User: The target is a PilZ domain-containing protein from Zooshikella.

Target sequence: MNDRRKEQRISIAQPLEVYDVHTEHKLGSLVDLSYSGFMLLTTQSISPSRIFQCRLHLTDVPKEERTLNLGVECLWATPSNAPTLFWAGFHIIDISESAQSALEQFIDAHSEAYQTSESNS

Starting minibinder: LSLRERVERVLKRAAETAPMEEFMRAMERAFEYVYEEARRRPELEEEAMEALIWLLIMHHNELRRRAAQ

The predicted pose of the binder on its target:
């Protein structure tokens, strides 16, 4: 179907922050989010293949589901038009079943254009 | 209004009404404005970083939206 170009990525009403669990510093600001990964805008020059343990703090979800713990691998990184900022893409490689459910619910709730008929991609 | 809010308003309007070339020029002017404000007023450094992040996100999302059409 041509709707297969459906956006499983969501527009964020305000920035969501992703934190590196080991350093407790911000890894980056969330640009888009899918069921299997995300893209950040970060001030760090991250090498592809680097693995991180991350916390993602969701908004507008039940309190028990606001913080997701994720293991991720950097797939690529590239400079942005702003000299101190880099785009970086990540694949989720470690996530609990409950965190996966919360992630999917968050994405579905913020993807109004993906009602049952349109999300049939 | 914060730097982010000022540029966000202008670019949202441009994304809704302007052809791609005009949107791209509005993006370039917004970057220049934020850099100039940050250089003139060093106390705005954190606010300027936030504005740059949102500019890049808006640019990315708008390009993706237009490519999907």
């Amino acid at each position: 179907m041509n709707d297969r170009r459906k956006e499983q990525r969501i527009s964020i009403a305000q920035p969501l922050e992703v934190y590196d669990v080991h350093t407790e510093h911000k890894l980056g600001s969330l640009v888009d989010l899918s069921y299997s990964g995300f893209m950040l805008l970060t001030t760090q020059s991250i090498s592809p293949s680097r693995i991180f343990q991350c916390r993602l703090h969701l908004t507008d979800v039940p309190k028990e589901e606001r913080t997701l713990n994720l293991g991720v691998e950097c797939l690529w990184a590239t400079p942005s038009n702003a000299p101190t900022l880099f785009w970086a893409g990540f694949h989720i490689i470690d996530i609990s079943e409950s965190a996966q459910s919360a992630l999917e619910q968050f994405i579905d709730a913020h993807s109004e254009a993906y009602q049952t008929s349109e999300s049939n991609s | 209004l914060s730097l982010r809010e000022r540029v966000e308003r202008v670019l949202k309007r441009a994304a809704e009404t302007a052809p791609m070339e005009e949107f791209m020029r509005a993006m370039e002017r917004a970057f220049e404005y934020v850099y100039e404000e940050a250089r003139r007023r060093p106390e705005l450094e954190e606010e300027a970083m936030e504005a740059l992040i949102w500019l890049l996100i808006m640019h990315h999302n708008e390009l993706r939206r237009r490519a999907a059409q």

All structures and binding effects discussed here are computed predictions rather than measurements.

Consider M49->T + I53->L + R64->E in the binder's third helix. Does this raise, lower or preserve binding?

Advisor: It lowers predicted binding. Binder M49 and I53 originally rest against target L85, and R64 forms a salt bridge with target D32, which glutamate would probably repel. The mutant has no reliable pose, so the cause stays uncertain.

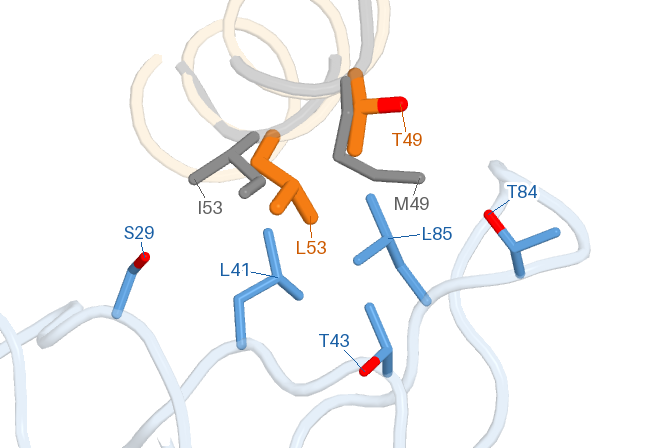
I53->L and M49->T overlaid on the earlier pose near target L41, T43 and L85, with old side chains gray, new ones orange and target residues blue. Here and below, any dashes link polar atoms that lie close in one sampled model; a bond that most other predictions lack is treated as absent in the text.

User: What's the verdict on Y35->L + A48->L + L56->A?

Advisor: Unfavourable, with weaker predicted binding and no dependable pose. Binder Y35, in helix 2, originally touches target A82 and P83, while A48 has no steady contact. Binder L56 lies against target L41, S80, L85 and W87, a largely nonpolar patch that alanine may be too small to cover.

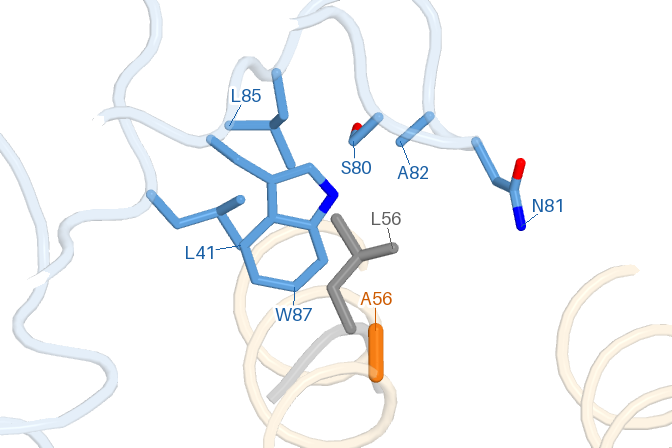
L56->A overlaid on the earlier pose, beside target L41, S80, L85 and W87.

User: Is complex formation favoured or disfavoured by M24->E + H60->Y?

Advisor: Strongly favoured in the prediction, and this becomes the running best. Binder position 24, in helix 2, makes no steady contact before or after. In helix 3, Y60 keeps histidine's contacts with target V31 and M39, loses W87 and hydrogen-bonds to D32. Binder I57 gains target P15 and L41, while binder W54 loses target Q14 and P15. Tyrosine plausibly helps, though the replacements aren't separated.

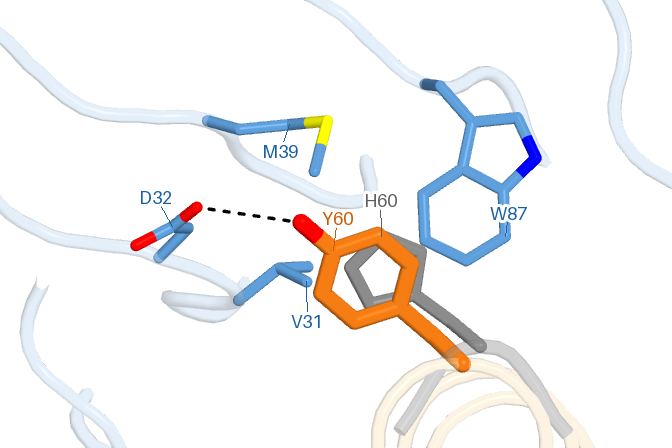
H60->Y with target V31, D32, M39 and W87.

User: Is R4->Y + Y33->M + Y35->E bad news for binding?

Advisor: No, it's very good news for predicted binding, and all three carry forward. Binder positions 4, in helix 1, and 33, in helix 2, have no steady target contact, and position 35 gives up target P83. The pose shifts: binder M49 and L56 leave target L85, while binder E24 settles against target N81 with hydrogen bonds involving the backbone. The benefit may therefore be indirect.

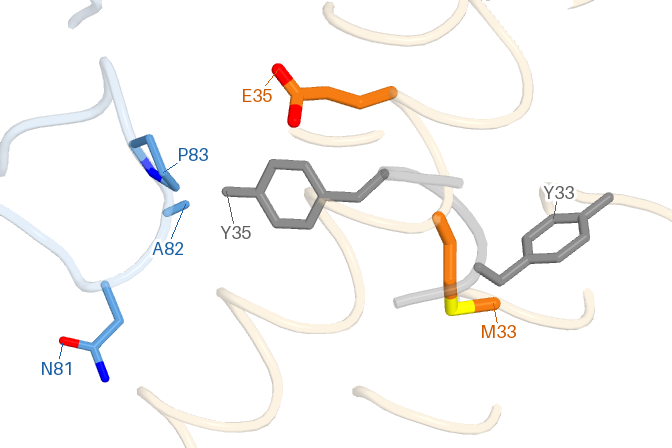
Y35->E and Y33->M with target N81, A82 and P83.

User: Does F31->V + E50->W + I53->V make this a weaker binder?

Advisor: Yes, much weaker, as modelled. In helix 2, valine loses the contacts binder F31 makes with target A82 and P83. Binder W50 reaches target K26, G28 and T43, and binder V53 adds target L41, but the pose moves and binder E24 leaves target N81. The new contacts apparently can't offset those losses.

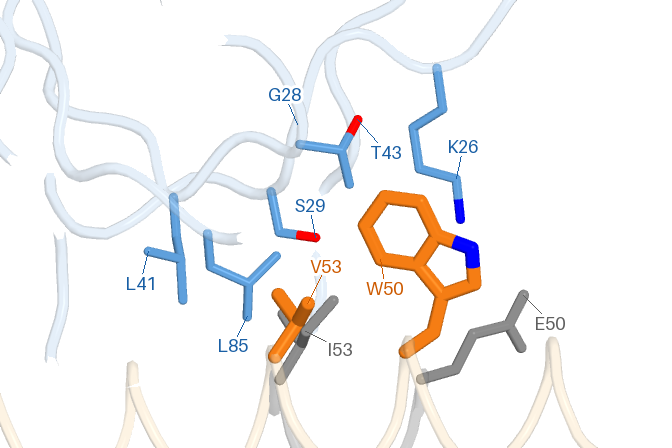
I53->V and E50->W with target K26, G28, L41, T43 and L85.

User: Consider M27->I + Y60->I. Does binding rise, fall or hold?

Advisor: It is predicted to fall sharply. Binder position 27, in helix 2, loses target W87. Binder Y60 now spans target V31, M39 and W87, whereas isoleucine reaches only W87. Both shorter, branched side chains seem to lack reach, and the shifted pose separates binder E24 from target N81.

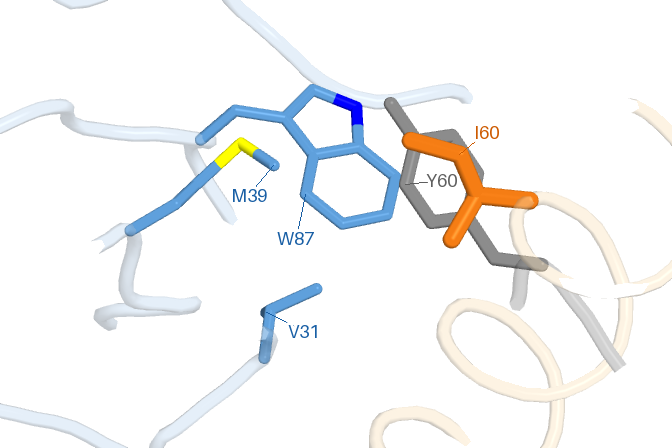
Y60->I with target V31, M39 and W87.

User: What's the verdict on Y60->F alone?

Advisor: Very unfavourable, with much weaker computed binding. Phenylalanine touches the same target V31, M39 and W87, yet the pose shifts and binder E24 loses target N81. Only a hydroxyl is removed, so it seems to matter, but the running best shows no steady hydrogen bond from it to the target that would explain why.

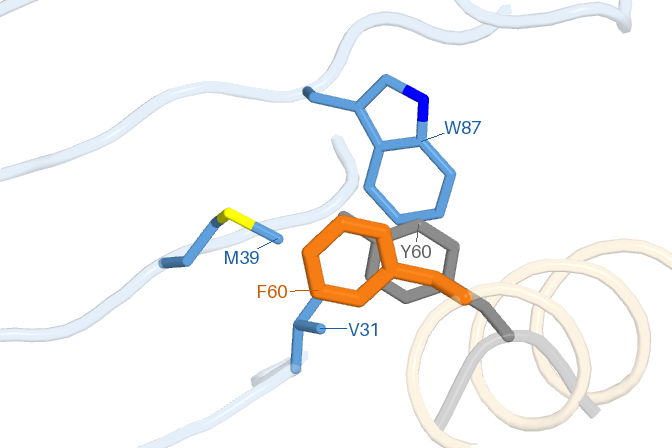
Y60->F with target V31, M39 and W87.

User: Is complex formation favoured by E24->Y + L56->H?

Advisor: It is heavily disfavoured in the prediction, with no trustworthy pose. Binder E24 hydrogen-bonds to target N81 and W87, and binder L56 touches target L41. Replacing the carboxylate with a bulky ring could be costly, as could putting polar histidine against leucine.

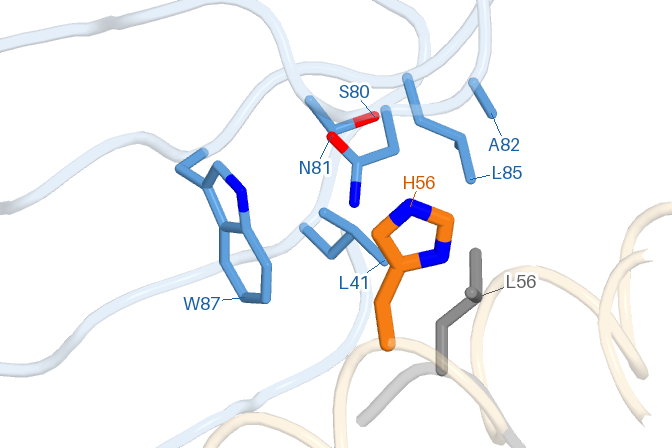
L56->H with target L41, S80, L85 and W87.

User: Is I53->V + Y60->I bad news?

Advisor: Yes, predicted binding drops steeply, and no pose is convincing. Both replacements shrink helix 3 side chains, one facing target L85 and the other target V31, M39 and W87. Each appears in an earlier weakened mutant, but neither appears alone.

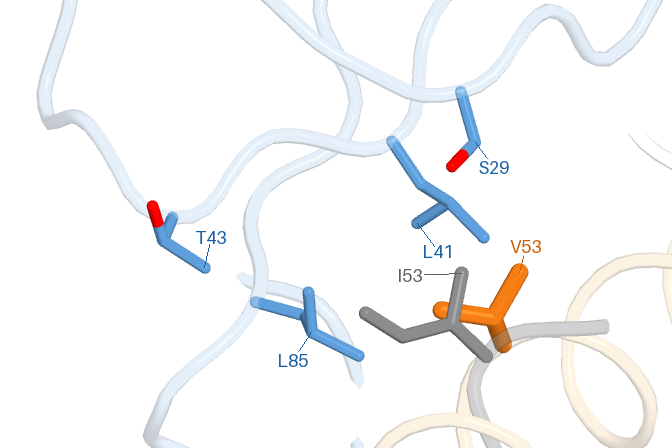
I53->V with target S29, L41, T43 and L85.

User: Does F31->Y + N61->R + R64->H weaken the binder?

Advisor: Yes, greatly, according to the prediction. Binder Y31 retains target A82 and P83, but helix 3 loses polar links as the pose shifts. Position 61 trades target S11 and a hydrogen bond to the V31 backbone for contact with target Y114. Position 64 loses its salt bridge to target D32 and only grazes T116. Those lost links are plausible causes.

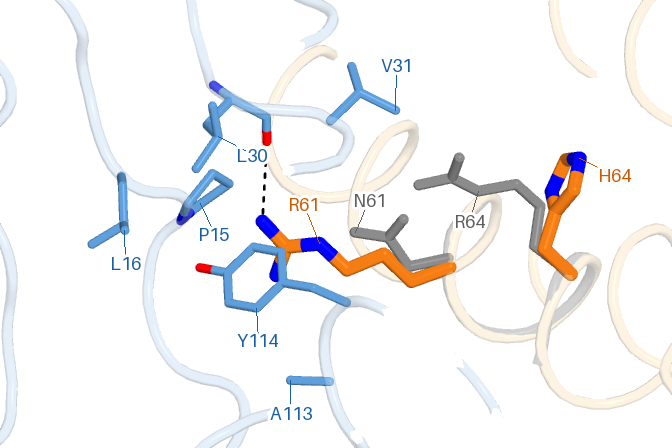
N61->R and R64->H, with the old binder overlaid on the new pose, near target L30, V31 and Y114.

User: Consider W54->F + Y60->H. What happens to binding?

Advisor: Predicted binding falls. Binder W54, in helix 3, covers the target loop from I12 to P15, while phenylalanine reaches only Q14 and P15. Binder H60 keeps target W87 but loses V31 and M39, and the pose moves. The smaller rings seem to cover too little surface.

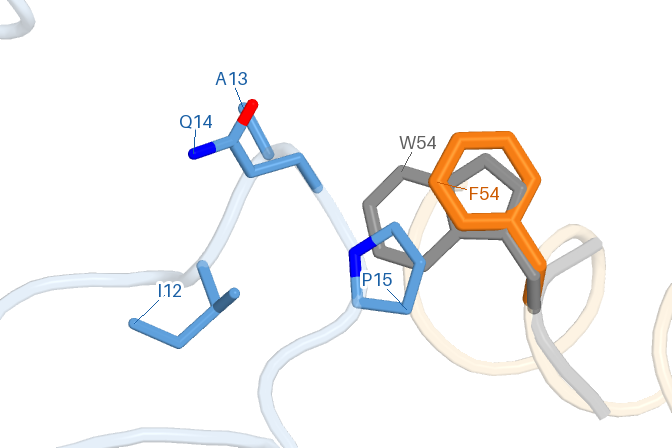
W54->F with target I12, A13, Q14 and P15.

User: What's the verdict on E24->R?

Advisor: Very unfavourable: modelled binding is far weaker, with no settled pose. This single replacement shows that binder position 24 matters. Glutamate can accept hydrogen bonds from the target's N81 backbone and W87 ring, whereas arginine's longer, positive side chain is a donor and probably cannot substitute.

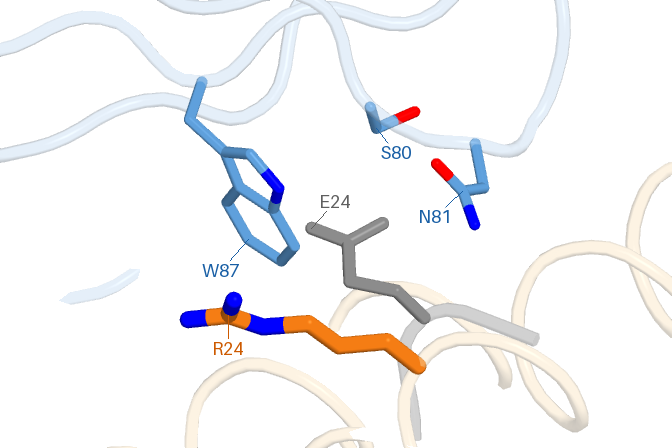
E24->R overlaid on the earlier pose, near target S80, N81 and W87.

User: Is complex formation favoured by R25->Y + N61->Q?

Advisor: It is disfavoured in the prediction. Binder position 25, in helix 2, only brushes target N81 either way. Binder Q61 keeps target S11 and the V31 backbone bond and adds a bond to the I12 backbone, while binder W54 loses target A13. The contacts don't clearly explain the decline.

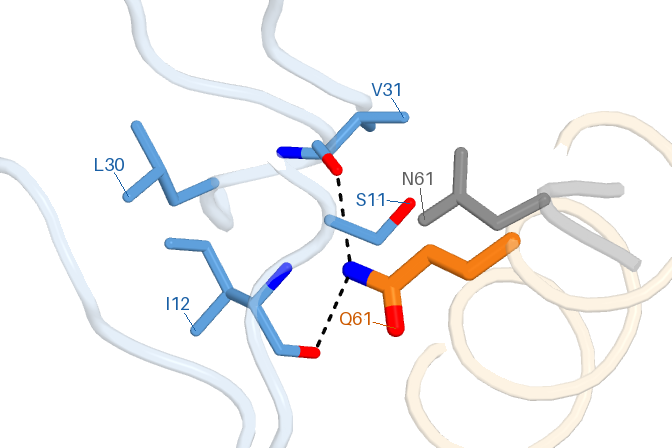
N61->Q with target S11, I12, L30 and V31.

User: Is M27->F + E28->M + F31->N bad news?

Advisor: Yes, very bad news for predicted binding, and no reliable pose emerges. In the running best, these helix 2 positions meet target W87, N81 and the A82–P83 pair, respectively. Phenylalanine might crowd the tryptophan, and polar asparagine seems ill suited to alanine and proline.

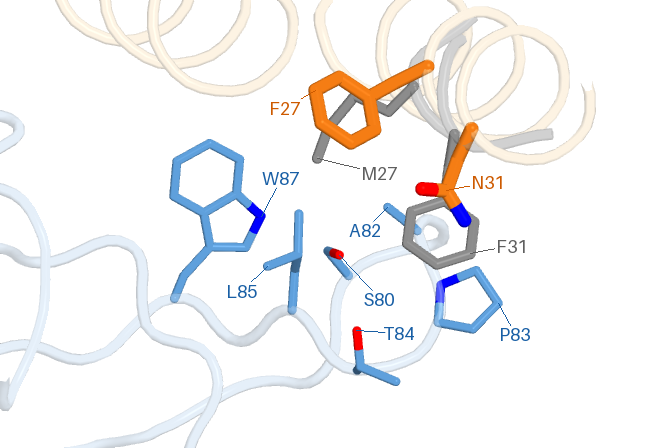
M27->F and F31->N overlaid on the earlier pose, near target A82, P83, L85 and W87.

User: Does L56->V make it a weaker binder?

Advisor: Not weaker; it is predicted to be stronger, and becomes the running best. Binder L56 touches only target L41, whereas valine also meets W87. Binder M27 gains target A82, though binder W54 loses target I12. A slightly smaller, still hydrophobic side chain may let the surfaces sit closer.

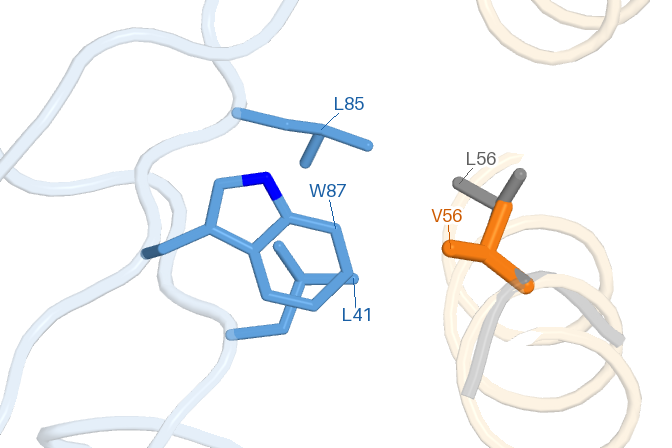
L56->V with target L41, L85 and W87.

User: Consider R25->H. Does it raise, lower or preserve binding?

Advisor: It roughly preserves predicted binding, so the running best keeps R25. Both side chains just skim target N81, suggesting that this binder position contributes little directly.

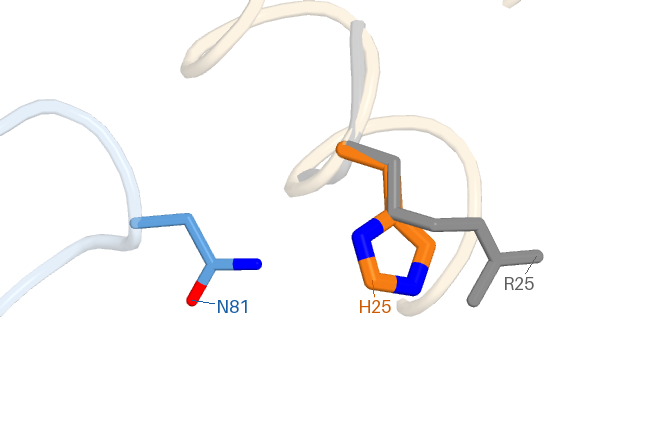
R25->H with target N81.

User: What's the verdict on E24->D + E28->M + L52->M?

Advisor: Unfavourable, with weaker predicted binding. Binder D24 keeps a hydrogen bond to the target's N81 backbone, but loses the other N81 bond and the one to W87, perhaps because aspartate is shorter. Binder M28 still touches target N81, and M52, in helix 3, makes fuller contact with target L85, apparently without compensating.

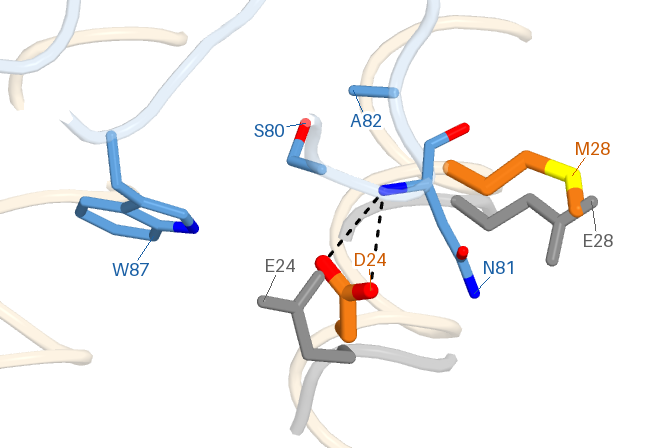
E24->D and E28->M with target S80, N81, A82 and W87.

User: Is complex formation favoured by F31->M + L52->K + I57->V?

Advisor: It is strongly disfavoured in the prediction, leaving no credible pose. The mutant removes the ring facing target A82 and P83, adds a charge near target L85, and shortens binder I57, which lies against target S29, V31 and L41. Any of these could disrupt nonpolar packing.

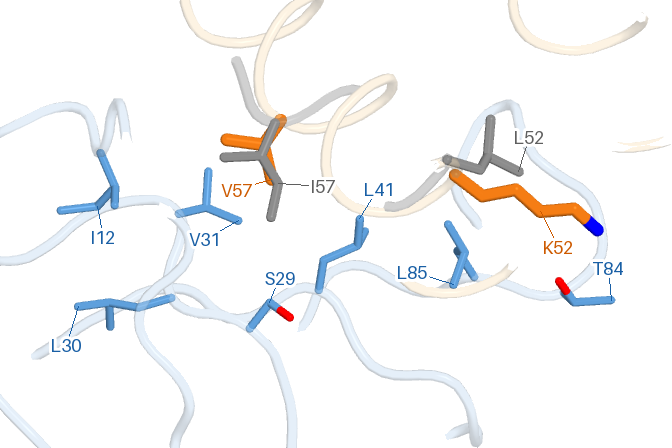
I57->V and L52->K overlaid on the earlier pose, near target S29, V31, L41 and L85.

User: Is L52->Q bad news?

Advisor: Yes, predicted binding is far weaker, with no dependable pose. Binder L52 only grazes target L85, so direct contact hardly explains the loss. A nonpolar residue here may support the binder's own helix packing.

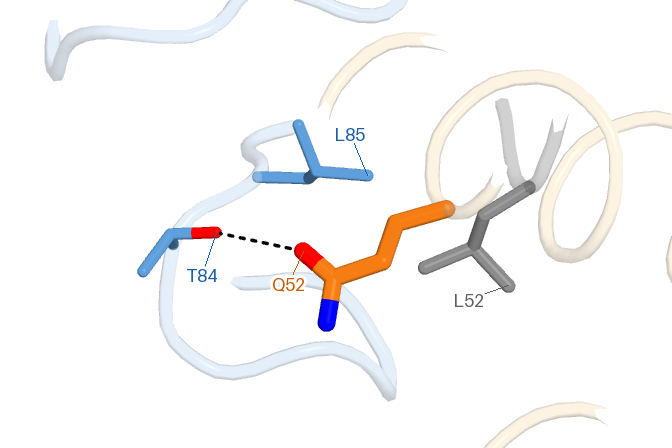
L52->Q overlaid on the earlier pose, near target T84 and L85.

User: Which design is best overall, and what does this target want?

Advisor: The best carries R4->Y + M24->E + Y33->M + Y35->E + L56->V + H60->Y. It is predicted to bind far better than the starting design, with a confidently modelled interface.

Its sequence: LSLYERVERVLKRAAETAPMEEFERAMERAFEMVEEEARRRPELEEEAMEALIWLVIMHYNELRRRAAQ

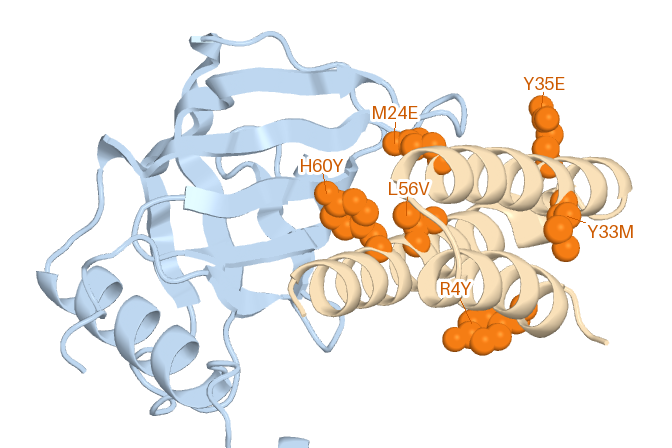
The whole final complex, with the target pale blue, the binder pale orange and side chains that differ from the start as orange spheres.

The predictions favour a hydrophobic centre with polar anchors on either side. Binder helix 2 holds the target's loop: E24 hydrogen-bonds to target N81 and W87, E28 touches target N81, and nonpolar M27 and F31 cover target A82, P83 and W87.

In binder helix 3, they favour hydrophobic M49 and I53 against target L85, a large W54 ring over target A13 to P15, compact V56 against target L41 and W87, and I57 and Y60 around target V31. Binder N61 bonds to the target's V31 backbone, and positive R64 pairs with target D32 despite nearby target R9.

The clearest things to avoid, each predicted to be costly alone, are arginine at binder position 24, phenylalanine at 60 and glutamine at 52. Combined mutants also suggest caution about shrinking binder residues 31, 53, 54, 57 or 60, or giving up the salt bridge at 64.